The starting design was a 125-residue nanobody, modelled against the plasmid stabilization system protein ParE from Gracilimonas, with CDR3 lying across a target strand and its neighbouring helices.

Target sequence: MDDHNFSVRLTEESKENYQQIKTYLISEFGVQVFNFFSEKFLGSLSLISVNPHLFPVFDKAKNIHKAVIRKEVSIFYEINEKENEVIILSIFDNRKDTPDF

Starting nanobody: QVQLVESGGGLVQAGGSLRLSCAASGRTGIVSVMGWFRQAPGKEREFVAAIYLSSGSTYYADSVKGRFTISRDNAKNTVYLQMNSLKPEDTAVYYCAASIISDADYPDEHMYAYWGQGTQVTVSS

A model of the two together, with the target as the first chain:
Amino acid sequence: MDDHNFSVRLTEESKENYQQIKTYLISEFGVQVFNFFSEKFLGSLSLISVNPHLFPVFDKAKNIHKAVIRKEVSIFYEINEKENEVIILSIFDNRKDTPDF
Amino acid sequence: QVQLVESGGGLVQAGGSLRLSCAASGRTGIVSVMGWFRQAPGKEREFVAAIYLSSGSTYYADSVKGRFTISRDNAKNTVYLQMNSLKPEDTAVYYCAASIISDADYPDEHMYAYWGQGTQVTVSS
Repeated sequence: MDDHNFSVRLTEESKENYQQIKTYLISEFGVQVFNFFSEKFLGSLSLISVNPHLFPVFDKAKNIHKAVIRKEVSIFYEINEKENEVIILSIFDNRKDTPDF
Repeated sequence: QVQLVESGGGLVQAGGSLRLSCAASGRTGIVSVMGWFRQAPGKEREFVAAIYLSSGSTYYADSVKGRFTISRDNAKNTVYLQMNSLKPEDTAVYYCAASIISDADYPDEHMYAYWGQGTQVTVSS
């Protein structure tokens, strides 16, 4: 029994976010860029699964945490301590929204 | 953090059977889904079968449904792929894969964080 292992679940919103990022990266940069993103994304989920508190609190009142992949993508998640579960709420591509300046 | 080792591949005549094994080690408690993928020379890797470890639910690619069975050893971190009525078209390297996502989209290889080295299956005509 691993005391620090949390199961990982994706909400419907985060699944949609993932598909949008996949489509964007493949169309704009090609499949190799998406494969690199996918590798880093899964690596972040593995870290969160082992230590859900590794990444900082984003919204204390809502118990939301934020993990950032290479400054370009944010993973927002909550921790269900009772069920040893991490729930991925959204995946946000900072590049699509930030560079408007 | 999770290692997967496949075994059981080999050469078999069409119509024959093989049983593949995938032994998981390391931090296996984070694994939610295990699956089998295969890649024939010059082709992209394709989904074969998956099992959700909590529910025991199993799923198959249409091309193998009714011929292949994925199962698990309740006492060990091992999954099996029983391959019956093998055809030359089943010739490929077979890879075991593991996902940490409990509701992973099972045919999507990008949902699987851990992969084995692969085992060759060759079906002669």

Residues are numbered sequentially along each chain, not by an antibody scheme. In CDR3, Ile100, Ile101 and Ala113 covered a patch formed by target Leu10, Leu42, Leu45 and Ser46, while binder Ser102 and Asp103 hydrogen-bonded to the strand's backbone. Binder His110, Met111 and Tyr114 met the helices, and CDR1 lay beside target Asn5. All structures and outcomes described here were computed by prediction, and none was measured in an experiment.

Step 1 combined I100T and D108N, and predicted binding trailed far behind that of the starting design. Binder Ile100 had rested against target Leu45 and Ser46, while Asp108 had only grazed target Tyr18 and Lys22. The variant could not be placed reliably, so lost hydrophobic bulk and lost charge both remained possible causes.

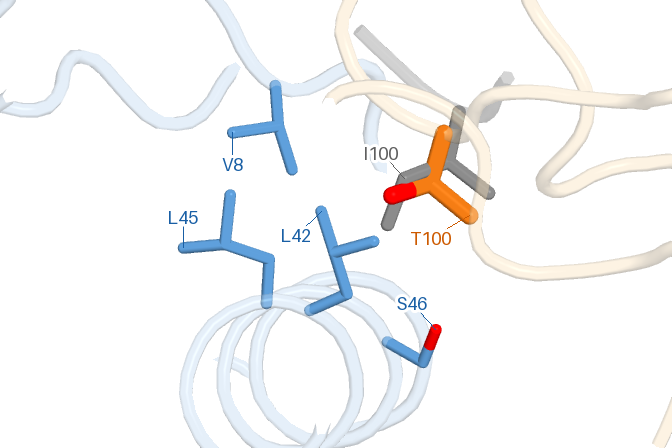
I100T near target Val8, Leu42, Leu45 and Ser46, with the old side chain gray, the new one orange and target residues blue. Each close-up shows one of several predicted models, with close polar atoms joined by dashes; the description keeps to bonds found in a majority of the models.

Step 2 introduced G29S and D103N, which, according to the model, likely enhanced binding. Binder Ser29 hydrogen-bonded to target Asn5, which glycine had scarcely reached. Binder Asn103 retained aspartate's contacts with target Arg9 and Leu10, but exchanged the salt bridge to target Lys15 for a backbone hydrogen bond. Either small polar residue could have supplied the gain, and both were carried forward.

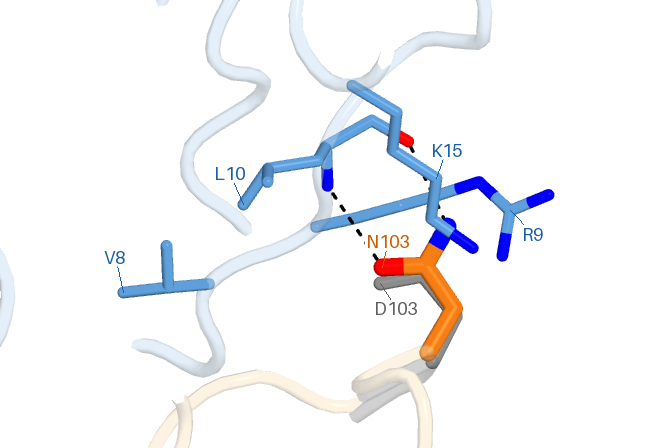
D103N beside target Val8, Arg9, Leu10 and Lys15.

Taken together, S29L and S102Y in step 3 appeared to disfavor predicted binding. Binder Leu29 touched target Asn5 but lost the hydrogen bond. Binder Tyr102 kept its backbone pairing with target Val8 and traded serine's additional bond there for bonds to target Arg9 and Glu85. The broader contact may not have repaid what the serines provided.

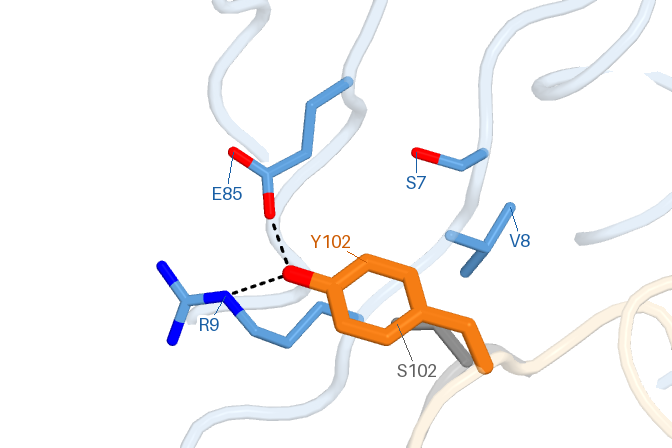
S102Y beside target Ser7, Val8, Arg9 and Glu85.

With S32R, Y52F and M111Q in step 4, computed binding resembled that of the best design so far. Binder Arg32 reached target Ser7, Gln111 replaced methionine against target Tyr18, and position 52 made no lasting contact either way. Binder Asp108 gained a hydrogen bond to target Tyr18, perhaps offsetting backbone bonds lost to target Lys15 and Ser38. The substitutions were not retained.

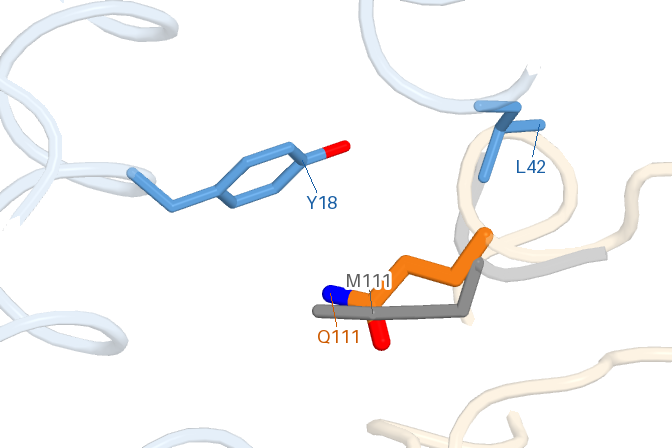
M111Q with target Tyr18 and Leu42.

Step 5 tried S32R, S55G and M111Q, which the model suggested had no appreciable effect on binding. Binder Arg32 and Gln111 again met target Ser7 and Tyr18. Position 55 in CDR2 had no stable partner as serine or glycine, consistent with that loop contributing little directly.

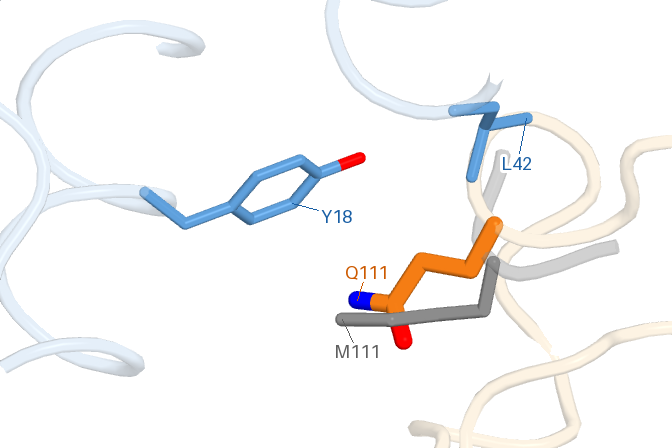
M111Q beside target Tyr18 and Leu42.

As a pair, S102Y and D108Y in step 6 appeared to weaken modelled binding. Binder Tyr102 sat as in step 3. Binder Asp108 formed a salt bridge with target Lys22 in the best design so far, whereas tyrosine found no steady partner, and His110 lost its bonds to target Asn35 and Ser38. These losses plausibly mattered, although S102Y may have shared responsibility.

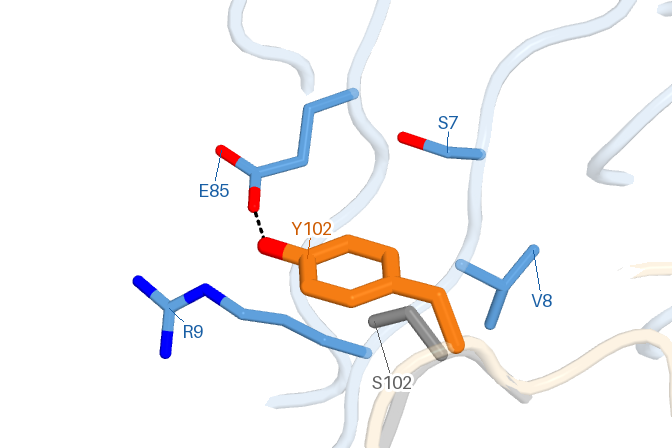
S102Y with target Ser7, Val8, Arg9 and Glu85.

For S32R, A104P and M111Q in step 7, predicted binding was comparable to that of the best design so far. Binder Pro104, like alanine, made no persistent contact. The added contact between Arg32 and target Ser7 came alongside lost hydrogen bonds to target Ser38 and Ser46, with no evident net effect.

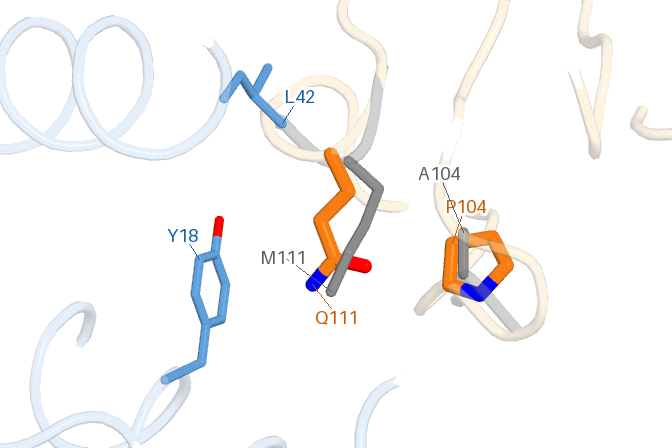
M111Q and A104P with target Tyr18 and Leu42.

Step 8 made Y112L and Y114H, which, by the model's account, likely diminished binding greatly. Binder position 112 merely brushed target Leu42 before and after. Histidine at 114 lost tyrosine's hydrogen bond to target Ser46, and Ser29 lost its bond to target Asn5. Since the Ser46 bond had vanished harmlessly in step 7, the large aromatic rings may instead have mattered by supporting the loop.

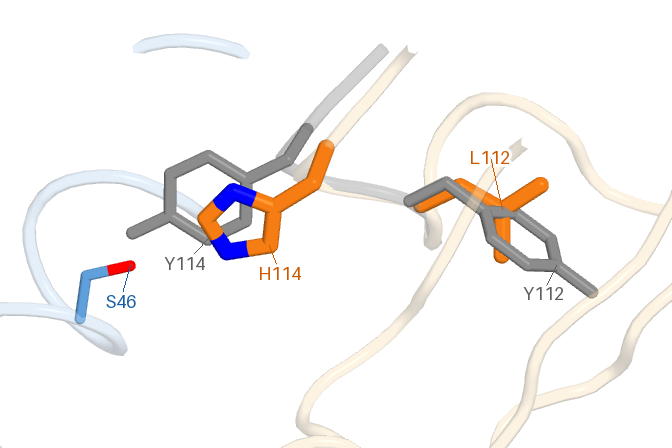
Y112L and Y114H with target Ser46.

In combination, I100T, S102D and H110K in step 9 appeared to disfavor predicted binding strongly. The original binder residues had engaged target Leu45 and Ser46, the Val8 backbone, and the helix around Phe34, respectively. No dependable arrangement emerged for the variant. Its sharing I100T with step 1 cast suspicion on a polar residue at that hydrophobic position, without isolating it.

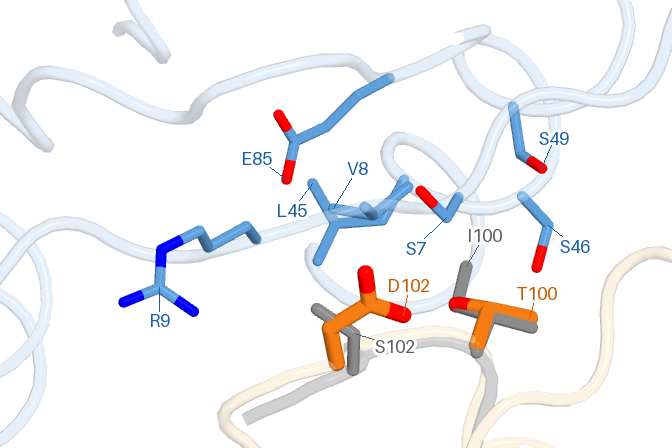
S102D and I100T, laid onto the earlier design's pose, near target Val8, Arg9, Leu45 and Ser46.

Step 10 paired S32R with A104P, and expected binding stayed close to that of the best design so far. Binder Arg32 leaned on target Ser7, while Pro104 formed no stable contact. A flexible arginine touching a small polar residue apparently added little.

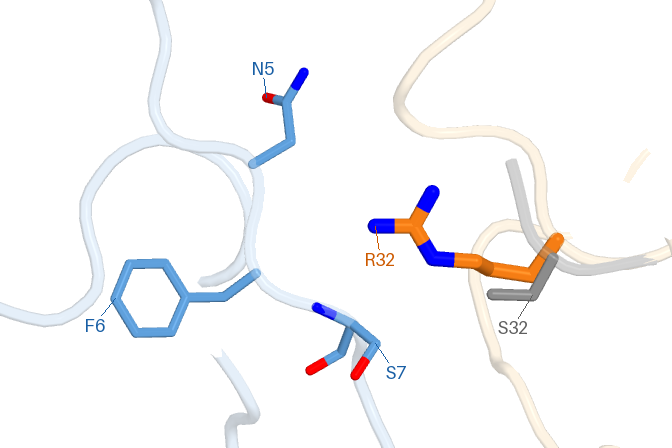
S32R near target Asn5, Phe6 and Ser7.

Step 11 joined S32R to M111Q, which in the model likely left binding unchanged. Binder Arg32 and Gln111 met target Ser7 and Tyr18, and Asp108 again bonded to that tyrosine, while hydrogen bonds to target Lys15, Ser38 and Ser46 disappeared. Glutamine, uncharged and similar in length, seemed an adequate replacement for methionine.

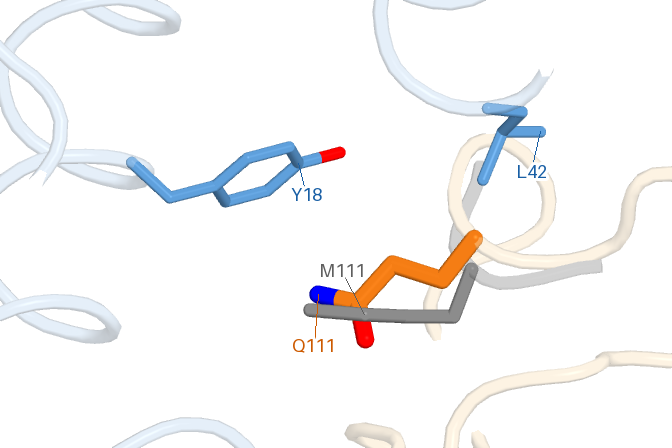
M111Q near target Tyr18 and Leu42.

Considered jointly, S29N, M111E and Y112F in step 12 appeared to reduce computed binding. Binder Asn29 preserved a hydrogen bond to target Asn5, and position 112 still only skimmed target Leu42. Binder Glu111, however, lost the packing against target Tyr18 that methionine and glutamine could provide. Negative charge may have suited that site poorly, though it was not tested alone.

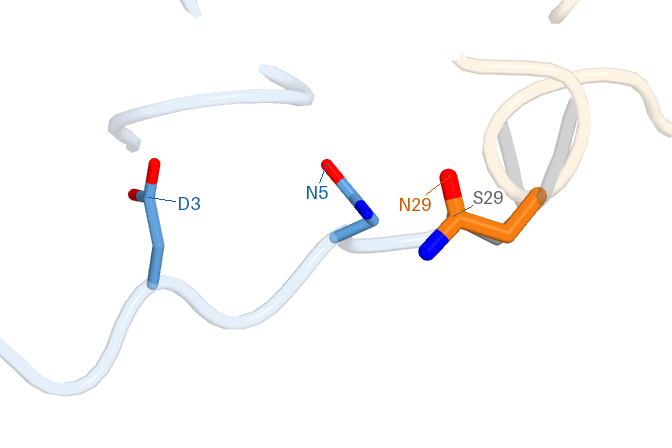
S29N beside target Asp3 and Asn5.

With S29R, I101V and N103H in step 13, predicted binding fell far below that of the best design so far. The shorter binder Val101 still reached target Leu10 but no longer Leu45. Binder Arg29 lost the bond to target Asn5, and His103 gave up target Arg9 and the Leu10 backbone. Any of these losses could have contributed.

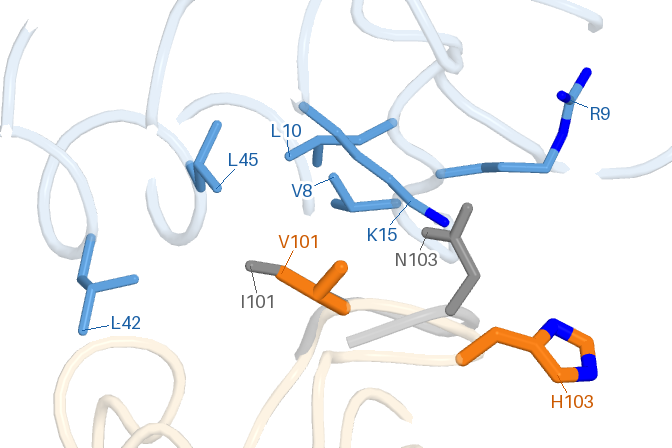
I101V and N103H near target Arg9, Leu10, Lys15 and Leu45.

Step 14 introduced I101Y and A113I, which the model indicated would likely weaken binding severely. Binder Ile101 had fitted against target Leu10 and Leu45, and Ala113 against target Leu42. Larger side chains may have overcrowded this patch, but the variant's placement was too uncertain to show it.

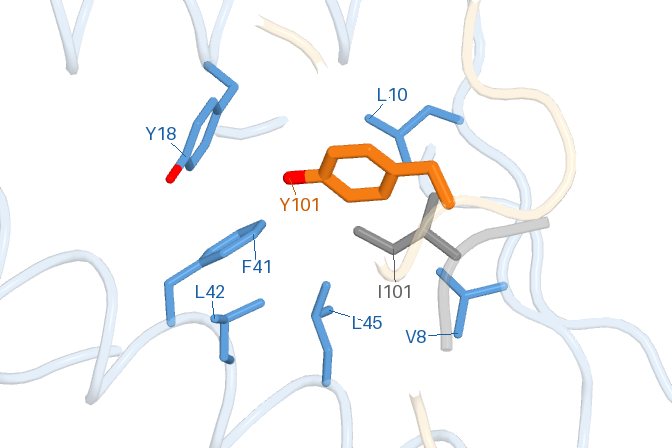
I101Y among target Leu10, Tyr18, Phe41, Leu42 and Leu45.

As a group, R27F, S29M and N103E in step 15 appeared highly unfavorable to modelled binding. Binder Phe27 lost arginine's contact with target Val50, and neither Met29 nor Glu103 held on to the target. As in step 13, longer side chains at binder positions 29 and 103 seemed ill-suited to close hydrogen bonding.

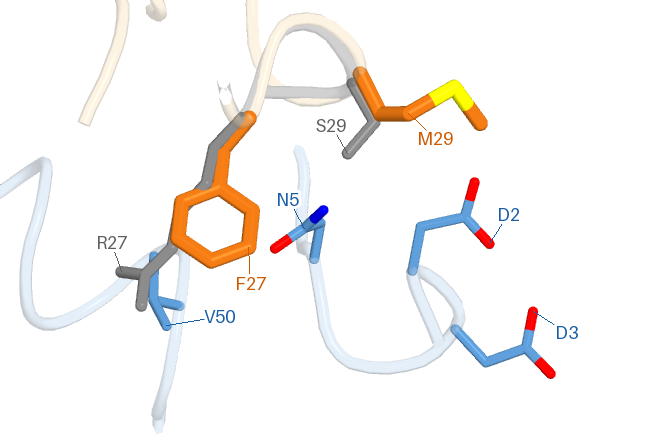
R27F and S29M near target Asp2, Asp3, Asn5 and Val50.

Step 16 combined A104P, D105I and M111Q, and predicted binding surpassed that of the best design so far. Binder Asp105 had lacked a steady partner, whereas isoleucine lay against target Lys15, Tyr18 and Gln19, whose aromatic ring and aliphatic segments offer nonpolar surface. Binder Pro104 grazed target Lys15, Gln111 and Asp108 engaged target Tyr18, and His110 lost its bond to target Ser38. Because A104P and M111Q had appeared in neutral variants, D105I was the likeliest contributor, although it may have depended on them. All three were kept.

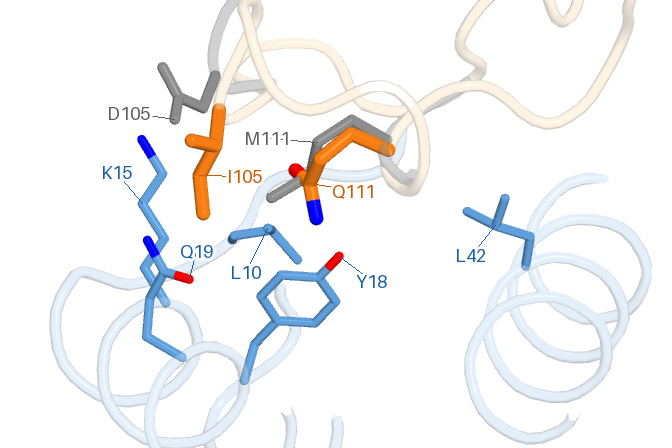
M111Q and D105I near target Lys15, Tyr18, Gln19 and Leu42.

The best design overall carried G29S, D103N, A104P, D105I and M111Q. Its interface was modelled with confidence, and its predicted binding was far better than that of the start.

Final nanobody: QVQLVESGGGLVQAGGSLRLSCAASGRTSIVSVMGWFRQAPGKEREFVAAIYLSSGSTYYADSVKGRFTISRDNAKNTVYLQMNSLKPEDTAVYYCAASIISNPIYPDEHQYAYWGQGTQVTVSS

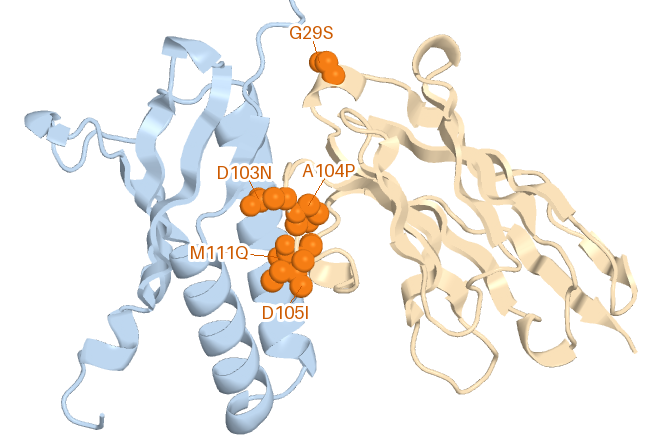
The whole final complex, with the target pale blue, the binder pale orange and side chains that differ from the start as orange spheres.

Although substitutions were always tested in groups, the predictions favored a consistent pattern. At its centre, binder Ile100, Ile101 and a small Ala113 covered the target's leucine patch. Compact polar residues suited the hydrogen-bonding sites: Ser102 and Asn103 along the target strand, and Ser29 at target Asn5, with Arg27 nearby on target Val50. Along the helices, the predictions favored a hydrophobic residue at binder position 105, aspartate at 108 facing target Lys22, histidine at 110 against target Phe34 and Asn35, and methionine or glutamine at 111 on target Tyr18.

The changes tried at binder positions 32, 52, 55 and 104 seemed to matter little. The predictions disfavored variants that shrank or enlarged the residues over the leucine patch, put bulky side chains at 29, 102 or 103, removed the charge at 108, added a negative one at 111, or replaced both tyrosines at 112 and 114.